Interviewer: One aspartate stands out in this site, sitting on a target helix between an arginine and a lysine of the starting binder. The target is a DUF1870 family protein from Nocardia, possibly a single domain of it, and the design is a 69-residue minibinder.

Target: MGDTSANRGAAWYRATRKLLGLNDRQWWAEYIGVSSSVVDQWERGKQAIPAHRIEQLAEISAQVLDLIDTTIAAIDAGERGLVLVTYRTNHDYRVAEPGSVFPAAWHEAWTARVVAERPEVELRWAEPASPE

Starting binder: SSERLLERLRRIVRGLGSLFRANPDAAEELLERMGFAAIDKQIKKHGSISEEDLEEIRELIRERVAAAQ

Structure prediction before any mutation:
Amino acid sequence: MGDTSANRGAAWYRATRKLLGLNDRQWWAEYIGVSSSVVDQWERGKQAIPAHRIEQLAEISAQVLDLIDTTIAAIDAGERGLVLVTYRTNHDYRVAEPGSVFPAAWHEAWTARVVAERPEVELRWAEPASPE
Amino acid sequence: SSERLLERLRRIVRGLGSLFRANPDAAEELLERMGFAAIDKQIKKHGSISEEDLEEIRELIRERVAAAQ
């Protein structure tokens, strides 16, 4: 990312949230403790985004960049033919990573960015978790 | 700060788990070598964490190794 909060307005907030796979505005609003109407107002430019909310999303984005970079380093250190799995559903992701509170779409988004940088890596759906 | 670094390390270890679950033939080597190397890289880049927090991260790595088997 270039600059900090000065370049981070309504379009940046929406684009970054979507780039991170945090597509469900209602879920995101609940996660950060505001109404989805407030997030909508921010992203439409109808209400200024508080600086700490810009920083909150930017920090998640920076952590995802570190995750992508580290996964690429692991791929580059390994043998040919490595695979990444991602998850069709929140249930499948939650079973595989019960410590994560984020939706499966978040996992799909960052793994897609890894494969975009390393197209030789196959991205597959994980096997579906057993129903409860 | 150190809480922010700890959260970065948790994310990395969880993410590497998904790679190693997908590649069981490579899992032990990749998980052991890259999991620890990734942690060292983050500590060098962003500062240190307590020995107690580092042991939490080591436990997360061991869990991912076990789950990949």
């Amino acid at each position: 990312m270039g600059d900090t909060s000065a370049n981070r307005g309504a379009a940046w907030y929406r684009a970054t949230r979507k780039l991170l796979g945090l597509n469900d505005r209602q879920w995101w609003a609940e996660y950060i403790g505001v109404s989805s109407s407030v997030v909508d107002q921010w992203e439409r430019g109808k209400q200024a985004i508080p600086a700490h909310r810009i920083e909150q999303l930017a920090e998640i984005s920076a952590q995802v960049l570190d995750l992508i970079d580290t996964t690429i380093a692991a791929i580059d250190a390994g043998e040919r033919g490595l695979v990444l799995v991602t998850y069709r559903t929140n249930h499948d992701y939650r079973v595989a990573e019960p410590g994560s509170v984020f939706p499966a779409a978040w996992h799909e988004a960052w793994t897609a960015r890894v494969v975009a940088e390393r197209p030789e890596v196959e991205l597959r759906w994980a096997e579906p978790a057993s129903p409860e | 700060s150190s809480e922010r670094l700890l959260e970065r390390l948790r994310r990395i270890v969880r993410g590497l788990g998904s790679l190693f679950r997908a590649n069981p033939d490579a899992a032990e080597e990749l998980l052991e070598r890259m999991g620890f190397a990734a942690i060292d890289k983050q500590i060098k880049k962003h500062g240190s964490i307590s020995e107690e927090d580092l042991e939490e991260i080591r436990e997360l790595i061991r869990e991912r190794v076990a789950a990949a088997q």

What surrounds that aspartate?

Designer: It is the target's Asp66, on a helix that continues through Thr70 and Ala74 toward a loop and strand carrying Leu82 and Val83. The binder meets this surface mainly with its first two helices. All structures and outcomes here are computed, with effects judged by comparing predicted interfaces and none measured.

Interviewer: The first candidate changes the binder's glutamate 7 to aspartate and glutamine 42 to arginine. The originals only graze the target, at Gln63 and at Asp66 and Thr70 respectively. What happens?

Designer: It ranks lower than the start, which remains the current lead. No reliable pose emerges, so contacts cannot explain why.

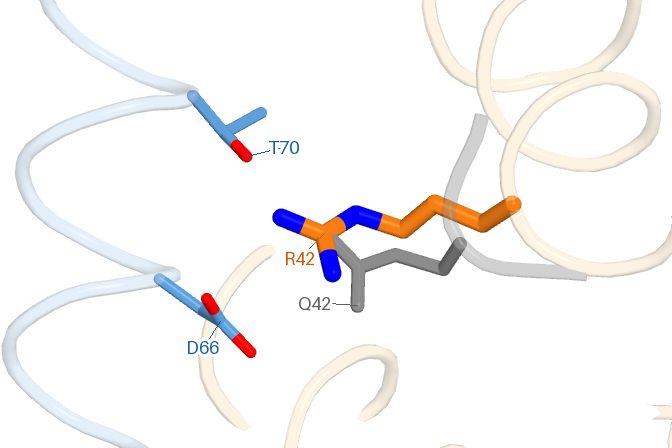
Glutamine 42 to arginine, overlaid on the earlier pose near target Asp66 and Thr70, with the old side chain gray, the new one orange and target residues blue. Throughout, dashed lines are the polar contacts of just the one model drawn; a bond that most other predictions lack is treated as absent in the text.

Interviewer: What about arginine 11 to lysine with alanine 22 to tryptophan? In the first helix, Arg11 hydrogen-bonds to target Gln63 and lies against Phe102, while Ala22 touches target Val83.

Designer: The modelled interface deteriorates, and the binder's placement is uncertain. Tryptophan may be too bulky there, but either mutation could be responsible.

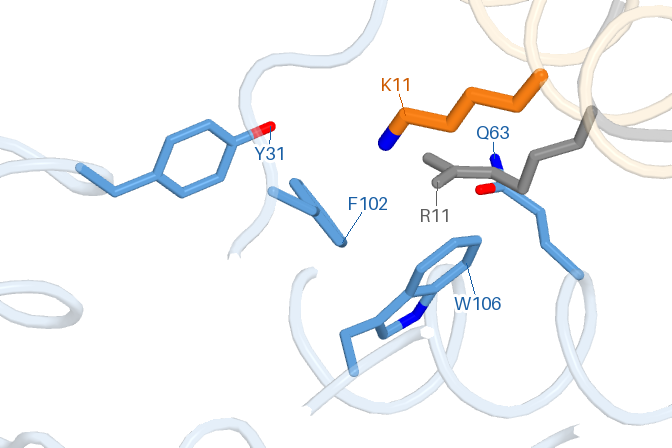
Arginine 11 to lysine, with target Tyr31, Gln63, Phe102 and Trp106.

Interviewer: Next, leucine 16 to alanine and arginine 21 to alanine. Leu16 rests on target Thr70, and Arg21 makes a hydrogen bond to target Tyr87 and a salt bridge to Glu97.

Designer: This is predicted to destabilize the complex, again without a dependable pose. Alanine probably cannot replace the packing or the polar bonds.

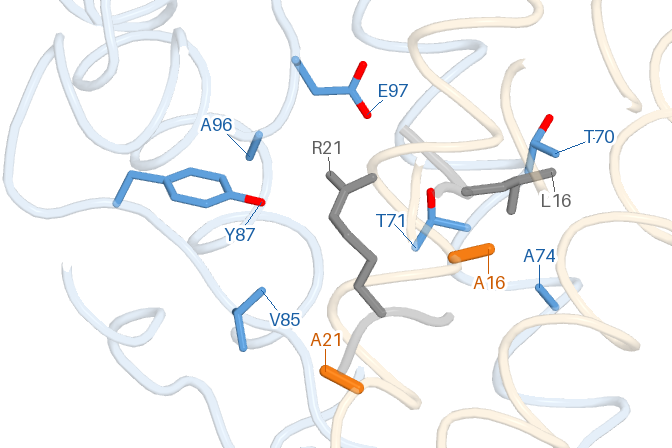
Leucine 16 to alanine and arginine 21 to alanine, overlaid on the earlier pose near target Thr70, Tyr87 and Glu97.

Interviewer: And glycine 15 to phenylalanine with alanine 26 to valine? Gly15 brushes target Leu67 and Trp110, while Ala26, in a loop, has no consistent partner.

Designer: The candidate ranks lower, so the start still leads. Its pose is unresolved, though a rigid ring at 15 might crowd the target.

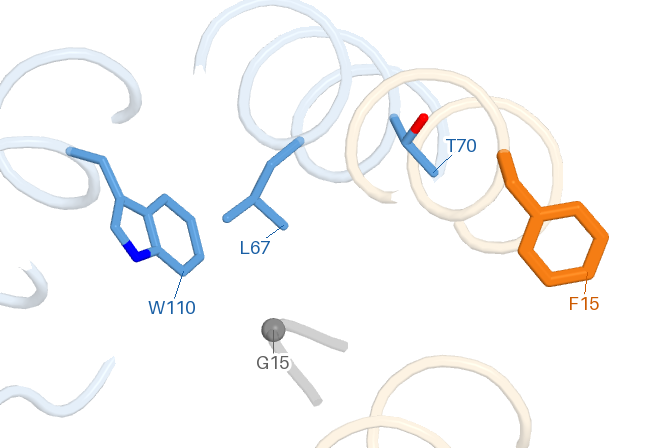
Glycine 15 to phenylalanine, overlaid on the earlier pose near target Leu67, Thr70 and Trp110.

Interviewer: Then arginine 8 to histidine and glycine 15 to glutamine. Arg8 forms salt bridges with target Glu59 and Asp66 and leans on Gln63, and Gly15 has only those faint contacts.

Designer: The modelled interface improves greatly, and both mutations enter the current lead. His8 only skims Asp66, while Gln15 packs against target Leu67 and Trp106. The binder's Arg11 loses its partners, but its Leu30 and Met34 gain contacts along the target's loop. Glutamine may fill the space beside glycine more flexibly than phenylalanine can, although the two mutations share the credit.

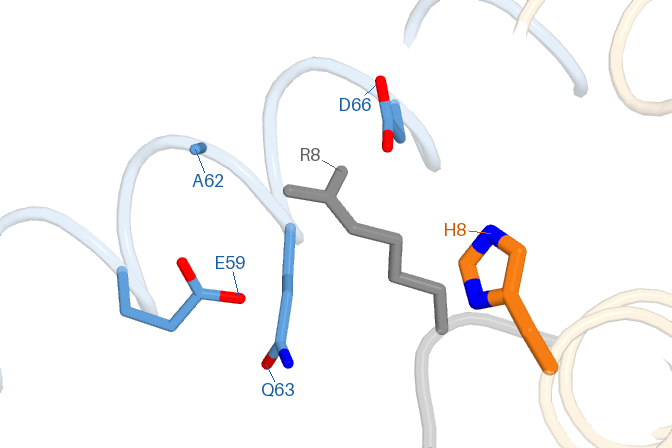
Arginine 8 to histidine, with target Glu59, Gln63 and Asp66.

Interviewer: In the second helix come alanine 38 to glycine and histidine 46 to arginine. Ala38 sits against target Thr70, and His46 hydrogen-bonds to Asp66.

Designer: That ranks far lower than the current lead and yields no trustworthy pose. Glycine removes a packing methyl group and tends to loosen helices, which may contribute.

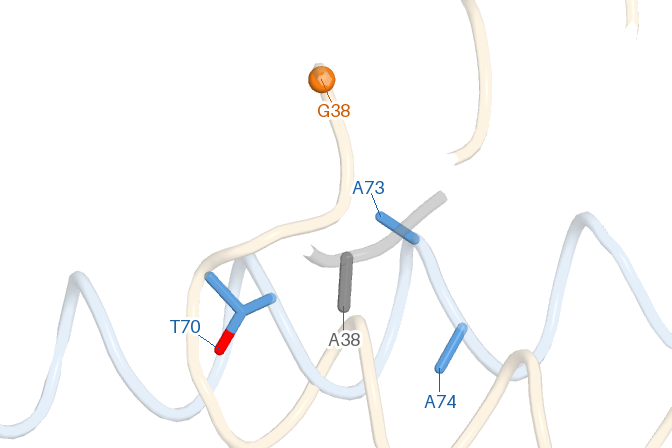
Alanine 38 to glycine, overlaid on the earlier pose near target Thr70, Ala73 and Ala74.

Interviewer: How about arginine 14 to lysine with methionine 34 to phenylalanine? Arg14 just reaches target Glu97, and Met34 nestles among target Ala74, Ala77, Gly78 and Leu82.

Designer: The pair is predicted to destabilize the complex severely. With no settled pose, I can only suggest that the end of the target's helix suits a flexible chain better than a ring.

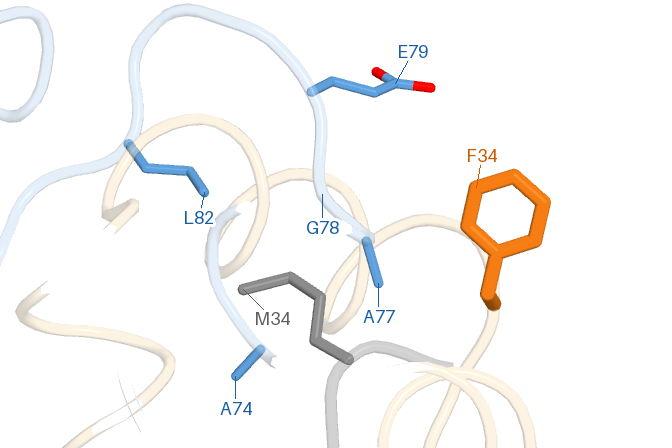
Methionine 34 to phenylalanine, overlaid on the earlier pose near target Ala74, Ala77, Gly78 and Leu82.

Interviewer: Now alanine 26 to valine with methionine 34 to arginine. Ala26 still lacks a steady partner, and Met34 has the same neighbours.

Designer: This ranks far higher and becomes the current lead, keeping His8 and Gln15. Val26 packs against target Arg80. Arg34 preserves methionine's packing and adds hydrogen bonds to the backbone of target Ala74, Ile75 and Arg80. A helix end exposes carbonyl oxygens, so arginine plausibly caps it, which neither methionine nor phenylalanine can do. The binder's Ile12 also settles against target Asp66 and Leu67. Valine's share is unclear, since it also appears in a lower-ranked pair.

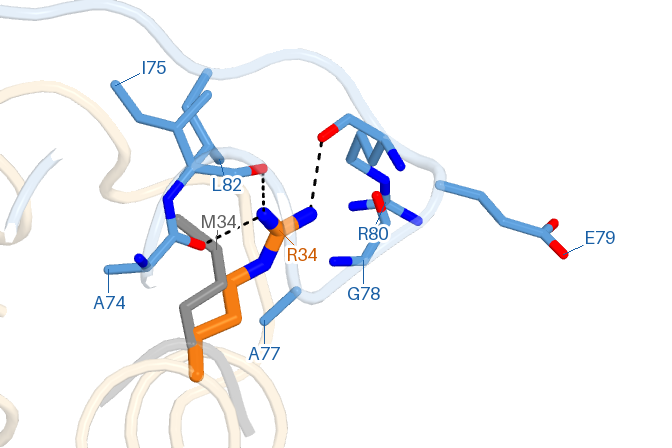
Methionine 34 to arginine, with target Ala74, Ile75, Gly78, Arg80 and Leu82.

Interviewer: What of serine 18 to alanine with alanine 38 to glycine? Ser18 hydrogen-bonds to target His107, and Ala38 now fits against target Thr70, Ala73 and Ala74.

Designer: The modelled interface deteriorates sharply. Ala18 makes a backbone hydrogen bond with target Val85 but loses the bond to His107, and Gly38 hardly reaches the target's helix. Both small side chains may be doing useful work.

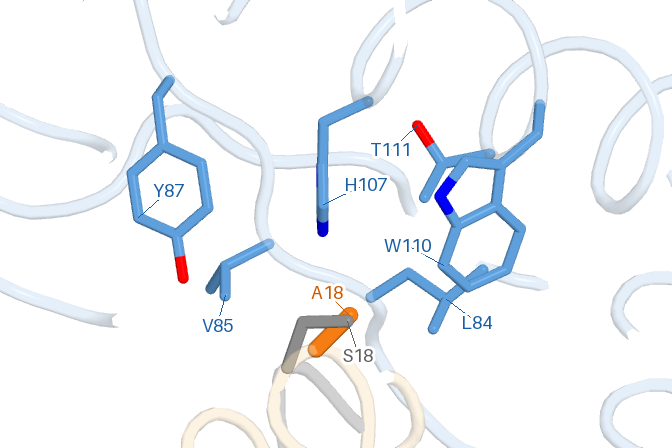
Serine 18 to alanine, with target Val85, Tyr87, His107 and Trp110.

Interviewer: Then histidine 8 to arginine and glutamine 15 to glycine. In the current lead, His8 touches target Gln63 and hydrogen-bonds to Asp66. Gln15 packs on target Leu67 and Trp106 and hydrogen-bonds to Tyr93.

Designer: Restoring the starting residues ranks far lower. Arg8 regains its salt bridges, but Gly15 is left with glancing contacts, and the binder's Ile12 and Leu16 lose packing. I infer that close seating of the first helix matters more than those charge pairs.

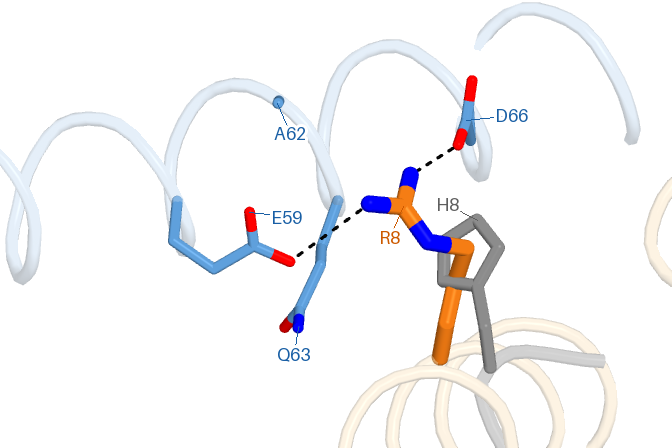
Histidine 8 to arginine, with target Glu59, Gln63 and Asp66.

Interviewer: Next are lysine 41 to histidine and histidine 46 to arginine. Lys41 grazes target Ala73, while His46 both packs against and hydrogen-bonds to Asp66.

Designer: A large destabilization of the complex is predicted. His41 hydrogen-bonds to target Asp69 and touches Thr70 and Ala73, and Arg46 forms a salt bridge with Asp66. Yet the binder's His8 and Ile12 lose their packing on Asp66, so the new contacts may come at the first helix's expense.

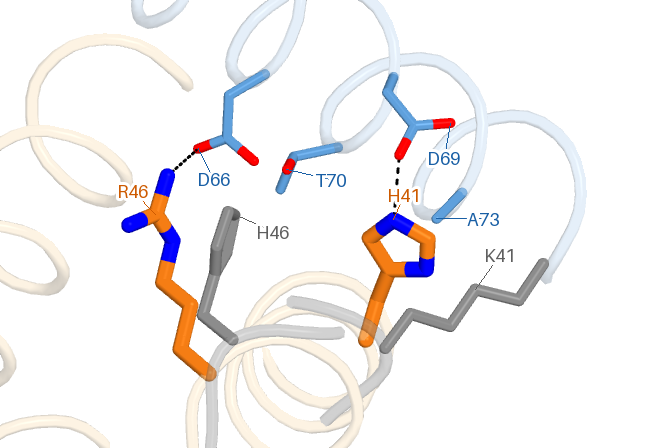
Lysine 41 to histidine and histidine 46 to arginine, with target Asp66, Asp69, Thr70 and Ala73.

Interviewer: And serine 18 to alanine with phenylalanine 20 to lysine? Ser18 has its bond to target His107, while Phe20 makes no regular contact with the target.

Designer: It ranks much lower, with no clear pose. Losing the serine hydroxyl could matter, and Phe20 might support the binder's own fold.

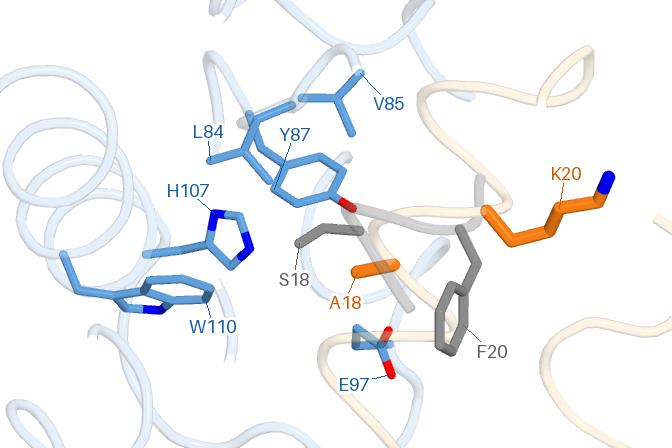
Serine 18 to alanine and phenylalanine 20 to lysine, overlaid on the earlier pose near target Tyr87, Glu97 and His107.

Interviewer: Suppose phenylalanine 20 to lysine comes with alanine 38 to glycine, changing a residue with no target partner and one that lies against target Thr70, Ala73 and Ala74.

Designer: The modelled interface deteriorates badly, and the placement is unreliable. Every candidate with Gly38 ranks far lower, which suggests the methyl group matters, though it is never removed alone.

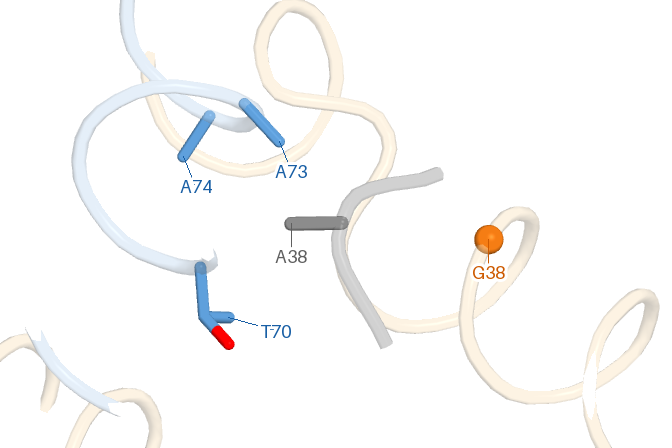
Alanine 38 to glycine, overlaid on the earlier pose near target Thr70, Ala73 and Ala74.

Interviewer: What about phenylalanine 20 to lysine with glutamine 42 to methionine? Unlike Phe20, Gln42 engages the target, packing on Asp66 and Thr70 and hydrogen-bonding to the latter.

Designer: That is predicted to destabilize the complex substantially. The pose shifts, Lys20 finds no partner, and Met42 touches only Asp66. The binder's Gln15 trades target Leu67 and Tyr93 for His107 and Trp110. Glutamine's amide at 42 may help hold the binder in register.

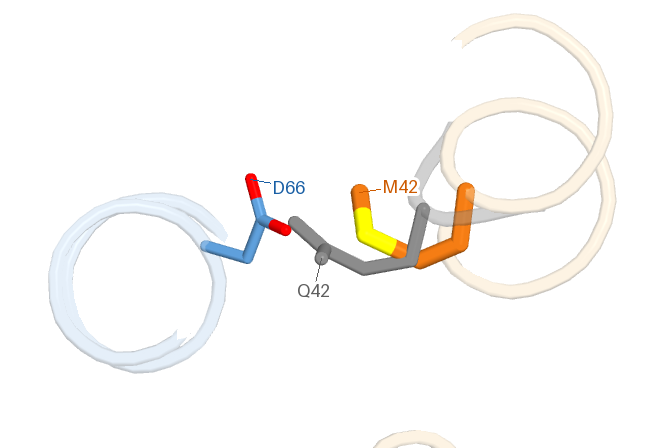
Glutamine 42 to methionine beside target Asp66, with the old binder overlaid on the new pose.

Interviewer: And phenylalanine 20 to lysine with histidine 46 to arginine? Phe20 has no partner to lose, whereas His46 bonds to target Asp66.

Designer: This candidate ranks lower. Lys20 stays unengaged, and Arg46 forms salt bridges with target Glu59 and Asp66. The binder moves, its Ile12 leaving target Asp66 and Thr70 and its Gln15 leaving Leu67. Again, added charge pairing seems not to repay lost packing.

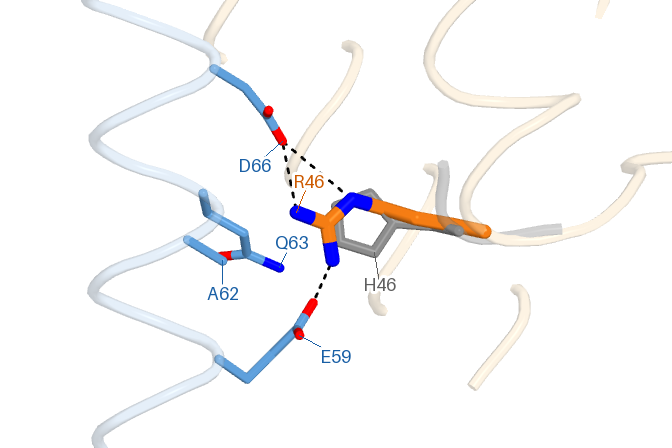
Histidine 46 to arginine near target Glu59 and Asp66, with the old binder overlaid on the new pose.

Interviewer: Then asparagine 23 to proline and lysine 45 to arginine. In the loop, Asn23 touches target Leu82 and Val83 and hydrogen-bonds to the Val83 backbone. Lys45 forms salt bridges with target Asp66 and Asp69.

Designer: The modelled interface deteriorates steeply, leaving no convincing pose. Proline cannot donate a hydrogen bond and may distort the loop, but arginine's part is unknown.

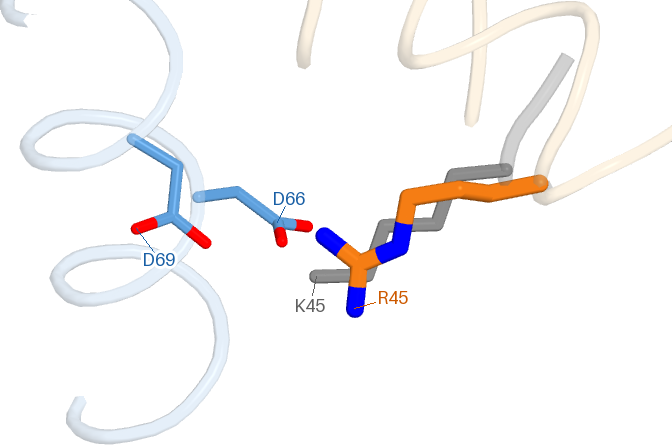
Lysine 45 to arginine, overlaid on the earlier pose near target Asp66 and Asp69.

Interviewer: Which design comes out best overall?

Designer: The current lead, with arginine 8 to histidine, glycine 15 to glutamine, alanine 26 to valine and methionine 34 to arginine. It ranks far higher than the start, and its interface is predicted with confidence.

Final binder: SSERLLEHLRRIVRQLGSLFRANPDVAEELLERRGFAAIDKQIKKHGSISEEDLEEIRELIRERVAAAQ

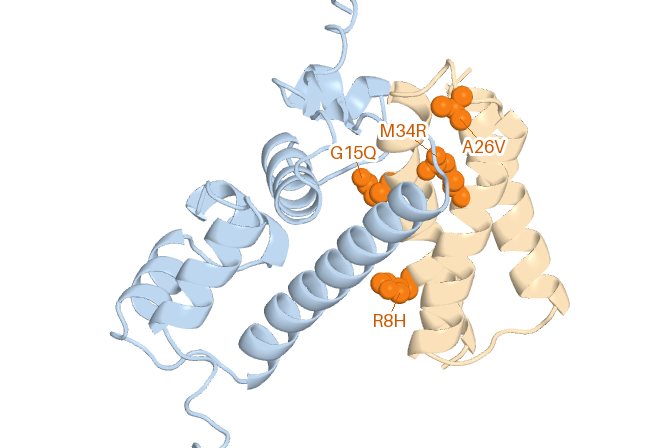
The whole final complex, with the target pale blue, the binder pale orange and side chains that differ from the start as orange spheres.

Interviewer: So what does this target want from a binder?

Designer: The predictions favor a closely seated first helix. That means nonpolar side chains at binder positions 12, 16 and 19, facing target Leu67, Thr71 and Ile75 respectively, and a flexible amide at 15 reaching target Tyr93 and Trp106. Binder Ser18, Arg21 and Asn23 supply hydrogen bonds to target His107, Tyr87 and the Val83 backbone, with a small residue at 22.

At the end of the target's helix, they favor a long hydrogen-bond donor, binder Arg34, with Val26 against the neighbouring loop and alanine at 38. Around target Asp66, they favor histidines at binder positions 8 and 46, glutamine at 42 and lysine at 45.

The mutations all come in pairs, so individual preferences remain inferences. With that caution, the predictions argue against bulky rings at 15, 22 and 34, glycine at 38, lysine at 20, proline at 23, and extra arginines around Asp66 whose salt bridges come at the cost of packing.